Side-chain replacements in a minibinder to a Knr4/Smi1-like protein

The target is a Knr4/Smi1-like domain-containing protein from Bacillales, possibly represented here by a single domain. Its binding site combines helix, strand and loop residues, and faces four strands of a 78-residue minibinder.

Target sequence: MQEINWLSPSEYKELSNKDINAVENKMKVAFPSDYKEIVKKYQGCVPLDKNVVEIGSFKESFNFLLTIESDEYIGILEVYDSIQDRLVENVIPFANDPGGNFYCFDYRDSSEPKIVFWDHEEAYTNPEKALIYVCENFTELINGLRPLKEDEE

Starting binder sequence: MRVRILKSNAEVAVVRVDADDPSYFRIFLFRREDGKLVLLQHSILPRRPPSRGLREDLREAVRALREAGEEVAETRLR

Folding the sequences together gives this model.
């Protein structure tokens, strides 16, 4: 997994396995092991340099990694509660972009989730069409992060 | 609209802007560079399509920081 220069906007505590398990139980999923290793250290952080995600024919910013602990900024449970009425079952947000969209674990076809992008504007009218395939797993997402190119401003 | 400075320390400032109705809020993350706050990142959590634009809400966040005694650099939105 490539190294990411993470910036923390707050002094979030270092997570325990118990902290993560409590959220997994509430959401009725098992989070991927590679994600759990990263979120334990970097919940609520943003990548400083490599923050562009390629999504098929377009690109988006990878912004905040959602926090496991409760947080008025970007808590994973608070976010899920806020968007679940526009989110199909078995899809769990774990990171956002600046525009109110989310990178999600997609458990619809497997206990080992792929990564999808949730478009909040499309979800308002059609939750099933709001999900766009990104990549196969969290490690692939992180390894695919690149800098914004000067001509992409 | 309500504007709250959630954190301000040697490295960052975090400002939350809430809509007048509970239709959305925004978070603005500023990084402190050479004694000035520079906008690094922002985020929105919409419950409904937002009625106010990003630039208007950013202006309110900057005003709140300046009223608190912060020096804020000219901002760029991406």
């Amino acid at each position: 997994m490539q190294e990411i220069n993470w910036l923390s906007p707050s002094e979030y505590k270092e997570l325990s396995n118990k902290d993560i398990n409590a959220v997994e139980n509430k959401m009725k999923v098992a989070f991927p092991s590679d994600y759990k290793e990263i979120v334990k250290k970097y919940q609520g952080c943003v990548p400083l340099d490599k923050n562009v995600v390629e999504i098929g024919s377009f690109k988006e910013s990878f912004n905040f990694l959602l926090t496991i602990e409760s947080d008025e900024y970007i808590g994973i449970l608070e976010v899920y509660d806020s968007i679940q009425d526009r989110l199909v079952e078995n899809v769990i947000p774990f990171a956002n972009d600046p525009g109110g969209n989310f990178y999600c674990f997609d458990y619809r076809d497997s206990s080992e989730p792929k990564i999808v992008f949730w478009d909040h504007e499309e979800a308002y009218t059609n939750p099933e069409k709001a999900l766009i395939y990104v990549c196969e797993n969290f490690t692939e997402l992180i390894n695919g992060l690149r800098p914004l190119k000067e001509d992409e401003e | 609209m309500r504007v709250r400075i959630l954190k301000s320390n040697a490295e960052v400032a975090v400002v939350r802007v809430d809509a007048d109705d509970p239709s959305y809020f925004r978070i603005f993350l500023f990084r402190r560079e050479d004694g000035k706050l520079v906008l690094l990142q922002h985020s929105i959590l919409p419950r409904r399509p937002p009625s106010r634009g990003l630039r208007e809400d950013l202006r309110e966040a900057v005003r709140a920081l300046r009223e608190a005694g912060e020096e804020v650099a000219e901002t760029r939105l991406r």

All structures and outcomes are computed, and none is confirmed by experiment. Each mutant is built on, and compared with, the current lead, initially the starting binder. Replacements always refer to the binder.

1. L6A/S43T/R47M. Binder Leu6 (first strand) rests on target Glu72 and Tyr73, Ser43 (fourth strand) touches target Phe64 and hydrogen-bonds to Asn96, and loop Arg47 grazes target Ser82 and Arg86. Computationally, this mutant binds less favorably than the current lead and is dropped. Thr43 adds a bond to the target Asp97 backbone and Met47 remains peripheral, but Ala6 no longer reaches target Glu72. The shorter side chain may contribute, although no replacement is isolated.

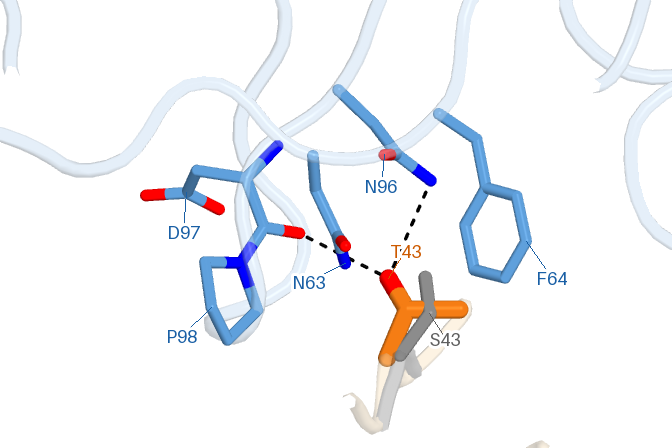
S43T near target Asn63, Phe64, Asn96 and Asp97, with the old side chain gray, the new one orange and target residues blue. Only one of the repeated predictions is pictured each time, with dashes for its possible hydrogen bonds; some don't hold up in repeat predictions, and the text doesn't count them.

2. K7E/E74P. Binder Lys7 (first strand) lies against target Ser10, while loop Glu74 has no persistent target contact. The predicted verdict is greatly improved binding, and both replacements are kept. Glu7 only brushes the target and Pro74 stays clear. Binder Val12 gains target Leu7, and binder Phe25 and Ile27 gain target Ile74, while two backbone hydrogen bonds disappear. A shift toward nonpolar packing may help, but the mutated residues' own contacts do not explain the gain.

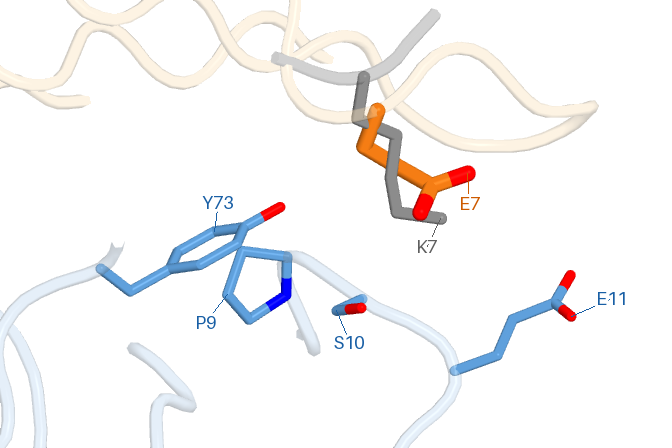
K7E near target Pro9, Ser10, Glu11 and Tyr73.

3. E7V/G53S. Binder Glu7 skims target Pro9, Ser10, Glu11 and Tyr73; loop Gly53 makes no lasting contact. Predicted binding goes up, and this mutant becomes the current lead. Val7 settles on target Ser10, and Ser53 stays off the interface. Valine suits a strand and removes a negative charge near target Glu11, either of which could help, though Ser53 may also contribute.

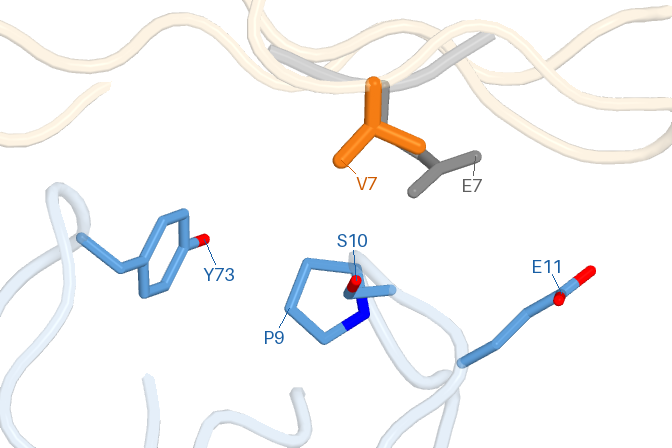
E7V near target Pro9, Ser10, Glu11 and Tyr73.

4. V7E/Q41R. Binder Val7 touches target Ser10, and Gln41 (fourth strand) contacts target Val46 and hydrogen-bonds to Asn63. Modelled affinity is essentially unchanged, so the current lead stands. Glu7 still touches target Ser10. Arg41 lies across target Val46 and Phe64 and bonds to the Pro47 and Leu48 backbone, whose carbonyls suit its guanidinium group. The replacements may both be neutral or may cancel.

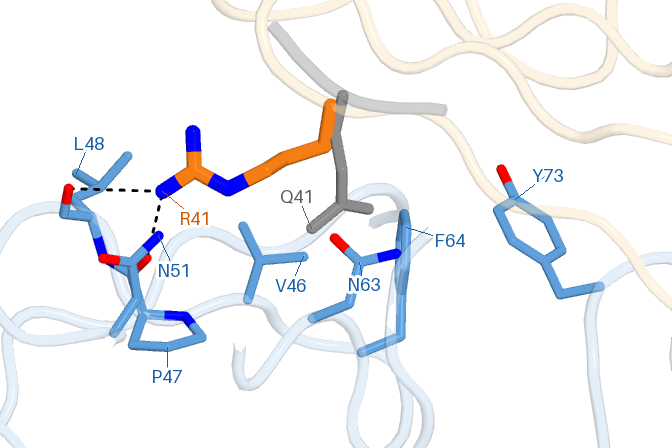
Q41R near target Val46, Pro47, Leu48, Asn63 and Phe64.

5. S8N/Q41R. Binder Ser8 (first strand) has no regular target contact, while Gln41 engages target Val46 and Asn63. Computationally, the mutant binds far less favorably and is discarded. No reliable pose emerges. Because mutant 4 tolerates Arg41, suspicion falls on Asn8, perhaps through an effect on the binder's own structure.

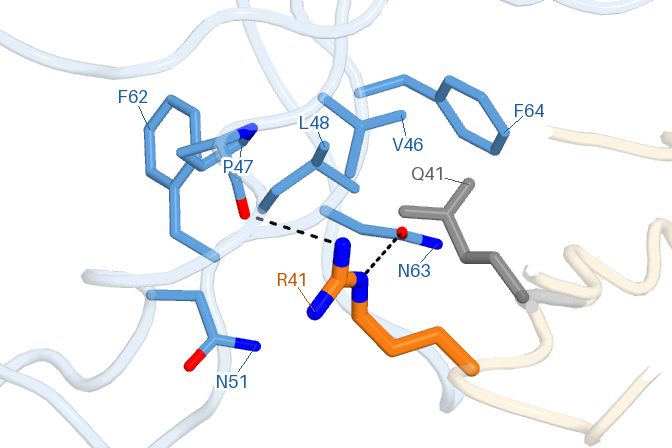
Q41R near target Val46, Pro47, Leu48, Asn63 and Phe64.

6. H42I/I44H. In the binder's fourth strand, the His42 backbone bonds to target Asn63 and Ile44 covers target Gly99. The predicted verdict is sharply reduced binding, and neither replacement is kept. The binder cannot be placed with confidence. Polar histidine may be a poor cover for the glycine, or branched Ile42 may fit badly; the effects cannot be separated.

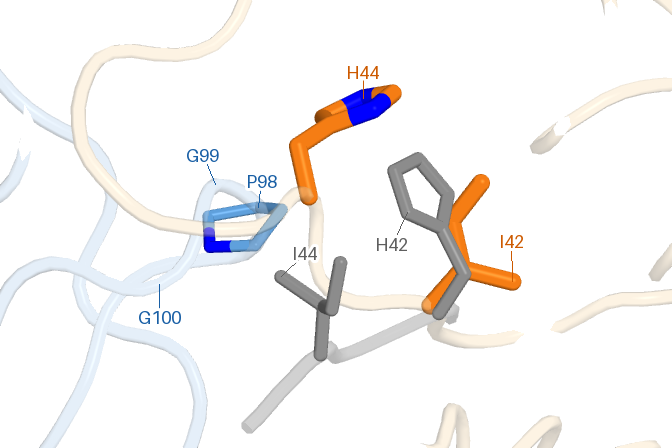
H42I/I44H laid onto the earlier design's pose, near target Pro98, Gly99 and Gly100.

7. L29A/Q41H. Binder Leu29 (third strand) sits on target Pro9, and Gln41 meets target Val46 and Asn63. Predicted binding goes down steeply, so the current lead remains. The pose is too uncertain to assign contacts. Alanine plausibly leaves a gap in the nonpolar packing, and a rigid histidine may not reproduce glutamine's hydrogen bonds.

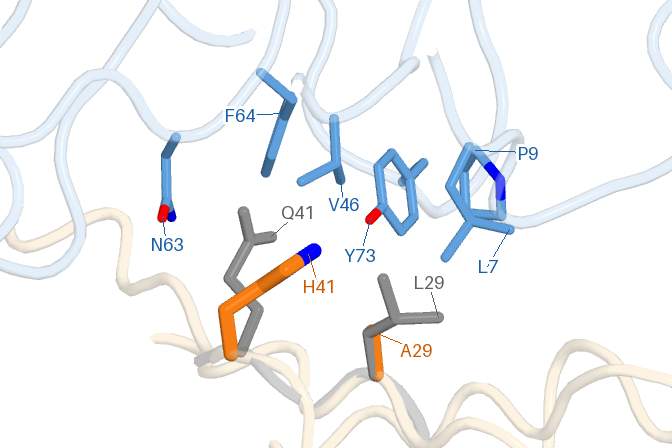
L29A/Q41H laid onto the earlier design's pose, near target Pro9, Val46, Asn63 and Phe64.

8. R16K/F25Y/S43A. Binder Arg16 (second strand) bonds to the target Glu72 backbone, Phe25 (third strand) touches target Ile74, and Ser43 bonds to target Asn63 beside Phe64. Modelled affinity weakens greatly, and the mutant is set aside. Lys16 adds a salt bridge to target Glu72 and Tyr25 bonds to the target Tyr73 backbone, yet packing on Ile74 is lost and Ala43 cannot bond to Asn63. These losses may outweigh the new polar contacts.

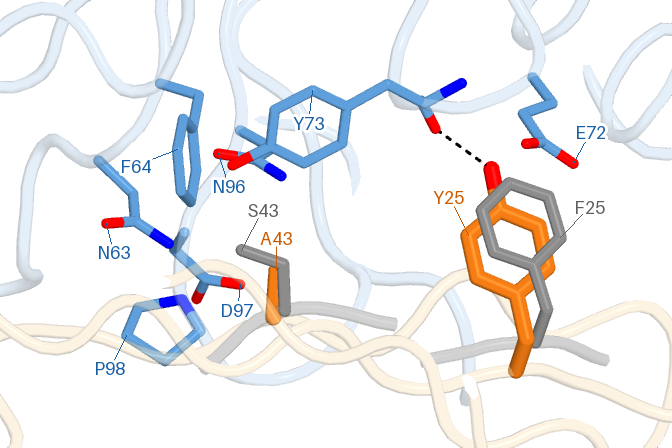
F25Y/S43A near target Asn63, Phe64, Glu72 and Tyr73.

9. R16S/Q41R/P46M. Binder Arg16 bonds to the target Glu72 backbone, Gln41 engages target Val46 and Asn63, and Pro46 (fourth strand) rests on target Gly100 and His120. Computationally, this mutant binds more favorably, and all three replacements are carried forward. Ser16 hydrogen-bonds to target Tyr73, as binder Arg4 and Asp18 now do, suggesting that the small serine makes room for the ring. Arg41 again reaches the target Pro47 and Leu48 backbone, while Met46 keeps target His120 and bonds through its backbone to Arg86. The credit cannot be divided.

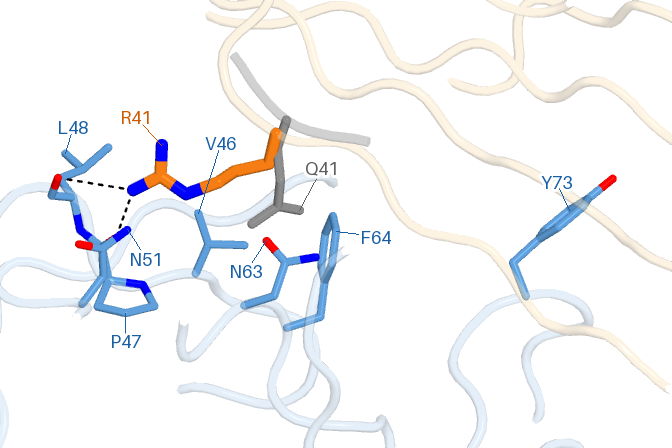
Q41R near target Val46, Pro47, Leu48, Asn63 and Phe64.

10. I27L/H42Y. Binder Ile27 (third strand) spans target Phe64 and Tyr73; His42 touches target Pro98 and bonds through its backbone to Asn63. The predicted verdict is unchanged binding, and the current lead is retained. Leu27 keeps only target Tyr73, whereas Tyr42 preserves both contacts, probably because either ring can lie on proline and the bond needs only the main chain.

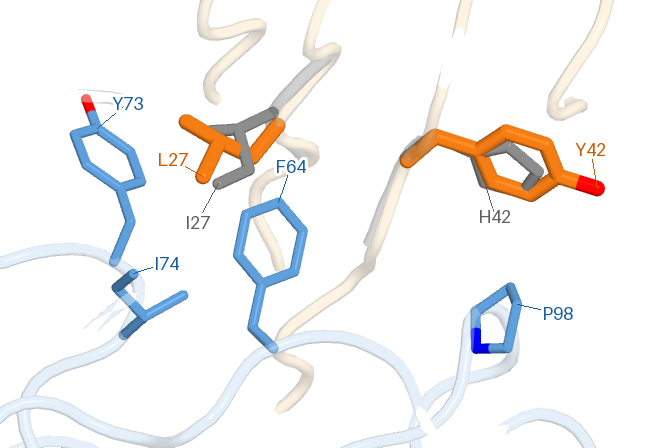
I27L/H42Y near target Phe64, Tyr73 and Pro98.

11. I27V/L29Y/L40F. Binder Ile27 contacts target Phe64 and Tyr73, Leu29 contacts target Pro9, Val46 and Phe64, and Leu40 (fourth strand) contacts target Leu48. Predicted binding falls heavily, and the mutant is rejected. No dependable pose is found. Two added rings may crowd this nonpolar surface. Together with mutant 7, this suggests, without isolating it, that position 29 needs roughly leucine's size.

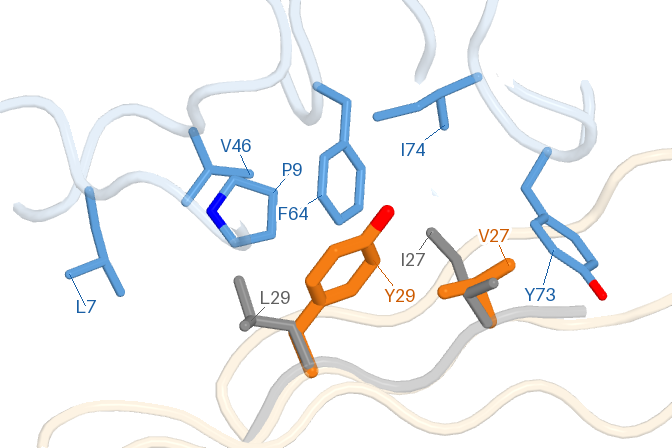
I27V/L29Y laid onto the earlier design's pose, near target Pro9, Val46, Phe64 and Tyr73.

12. V12W/R47M. Binder Val12 (second strand) nestles against target Leu7 and Pro9, while Arg47 now forms a salt bridge with target Asp81 and a hydrogen bond with Ser82. Modelled affinity weakens markedly, so neither replacement is adopted. Met47 still touches target Ser82 but loses both polar interactions. Trp12 keeps valine's partners, yet binder Leu29 loses target Val46 and binder Arg41 loses target Phe64, hinting that the bulky indole disturbs nearby packing.

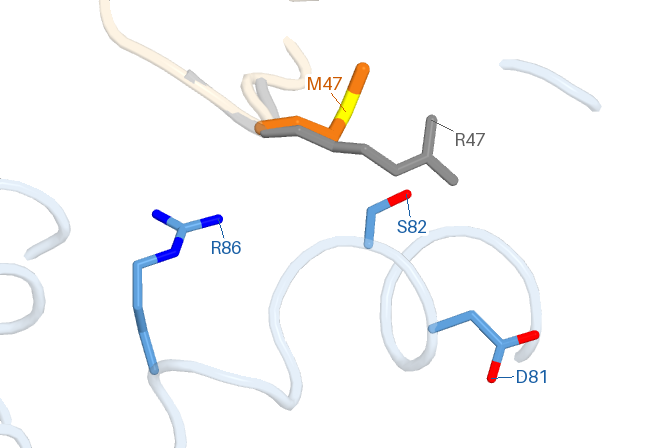
R47M near target Asp81, Ser82 and Arg86.

13. R41W/L45F. Binder Arg41 lies on target Val46 and Phe64 and bonds to the Pro47 and Leu48 backbone; Leu45 (fourth strand) touches target Val79 and Ser82. Computationally, the mutant binds much less favorably and is dropped. Trp41 trades those backbone bonds for one to target Asn63, and Phe45 reaches target Ile74, Val79 and Phe102. Binder Ile27 and Leu29 both lose target Phe64, so the larger rings may hold the sheet away.

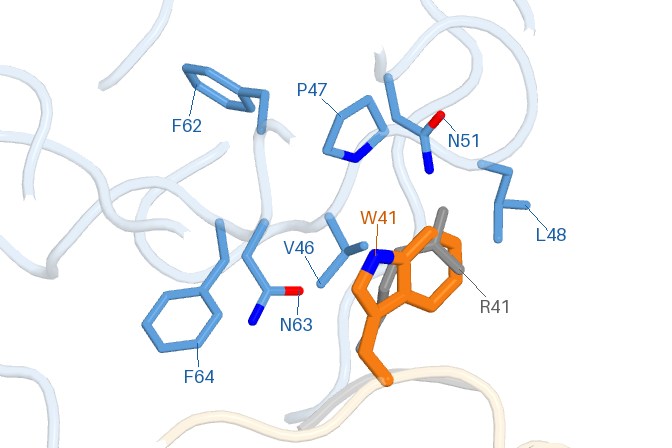
R41W near target Val46, Pro47, Leu48, Asn63 and Phe64.

14. V14I/F25Y. Binder Val14 (second strand) touches target Pro9, and Phe25 now leans on target Tyr73. The predicted verdict is comparable binding, leaving the current lead in place. Both new residues keep the same partners, consistent with room for an extra methyl and hydroxyl. Tyr25 therefore seems less likely to explain the decline of mutant 8.

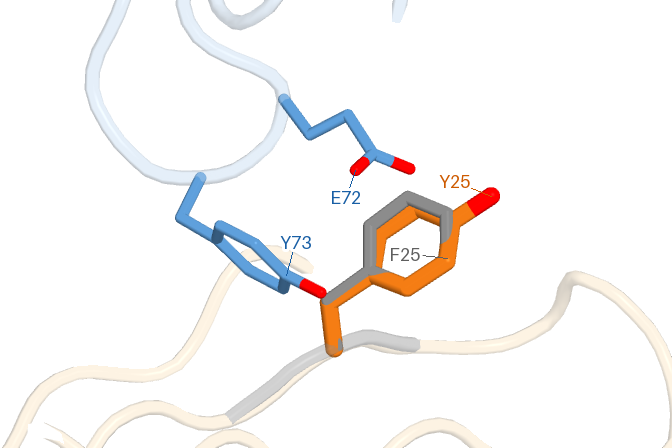
F25Y near target Glu72 and Tyr73.

15. R31K/I44L. Binder Arg31 (third strand) lightly brushes target Leu7 and Leu48, and Ile44 covers target Gly99. Predicted binding stays put, and the mutant is not adopted. Lys31 remains marginal, while Leu44 covers target Gly99 and Gly100. Either aliphatic isomer appears to suit this glycine surface.

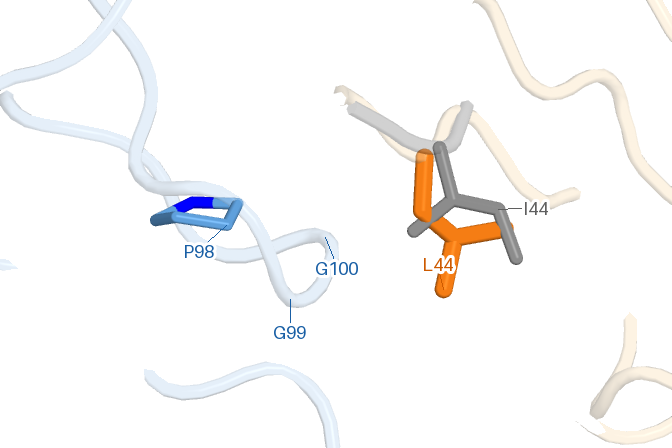
I44L near target Pro98, Gly99 and Gly100.

16. R4K/R41W. Binder Arg4 (first strand) forms a salt bridge with target Glu72 and bonds to Tyr73; Arg41 engages target Val46, Pro47, Leu48 and Phe64. Modelled affinity weakens severely, and the current lead stands. Lys4 loses the salt bridge, and Trp41 again swaps the backbone bonds for one to target Asn63. The resemblance to mutant 13 implicates tryptophan, probably through its rigid bulk, since flexible glutamine is accommodated without those bonds.

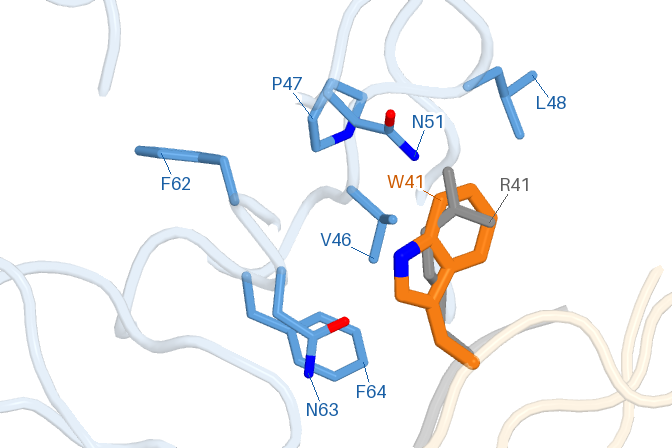
R41W near target Val46, Pro47, Leu48, Asn63 and Phe64.

17. F25Y/L45H/P49M. Binder Phe25 touches target Tyr73, Leu45 touches target Val79 and Ser82, and loop Pro49 touches target Tyr124. Computationally, the mutant binds comparably to the current lead and is not kept. Tyr25 adds a bond to the target Tyr73 backbone, His45 bonds to target Ser82 and contacts Phe102, and binder Ile44 pairs with the target Pro98 and Gly100 backbone. These gains may offset Met49 leaving the interface and binder Arg47 losing its salt bridge.

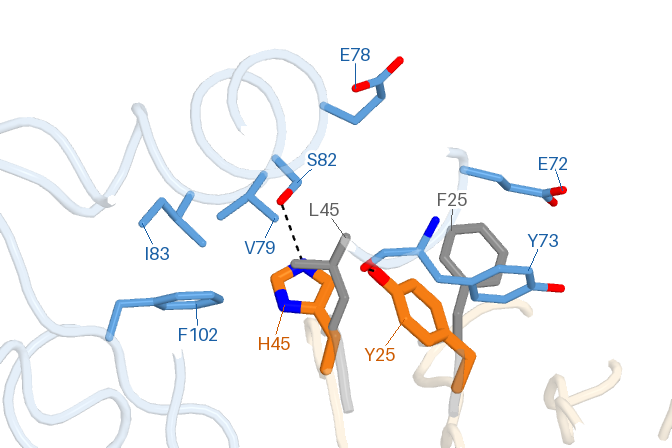
F25Y/L45H near target Tyr73, Val79, Ser82 and Phe102.

The best design overall is mutant 9, which carries K7V/R16S/Q41R/P46M/G53S/E74P relative to the start. It is predicted to bind far better than the starting binder, with a confidently modelled interface.

Final binder sequence: MRVRILVSNAEVAVVSVDADDPSYFRIFLFRREDGKLVLLRHSILMRRPPSRSLREDLREAVRALREAGEEVAPTRLR

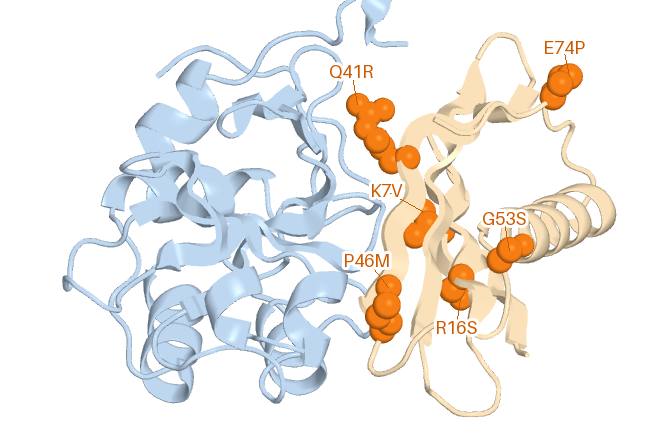
The whole final complex, with the target pale blue, the binder pale orange and side chains that differ from the start as orange spheres.

The predictions favor moderately sized aliphatic side chains at binder positions 12, 14, 27, 29 and 40, covering target Leu7, Pro9, Val46, Leu48 and Phe64. Around target Tyr73 they favor an aromatic residue at binder position 25 and hydrogen-bonding partners at 4, 16 and 18, with Arg4 also pairing with target Glu72.

Along the binder's fourth strand, they favor flexible, polar arginine or glutamine at 41, histidine or tyrosine at 42, serine at 43, and isoleucine or leucine at 44 over target Gly99. Position 45 accepts leucine or histidine, Met46 meets target His120, and Arg47 complements target Asp81, although its salt bridge appears dispensable.

The clearest thing to avoid is tryptophan at binder position 41. Asn8, Trp12, alanine or tyrosine at 29, Phe40, Ile42, Ala43, His44 and Met47 also warrant caution, although each appears only alongside other replacements.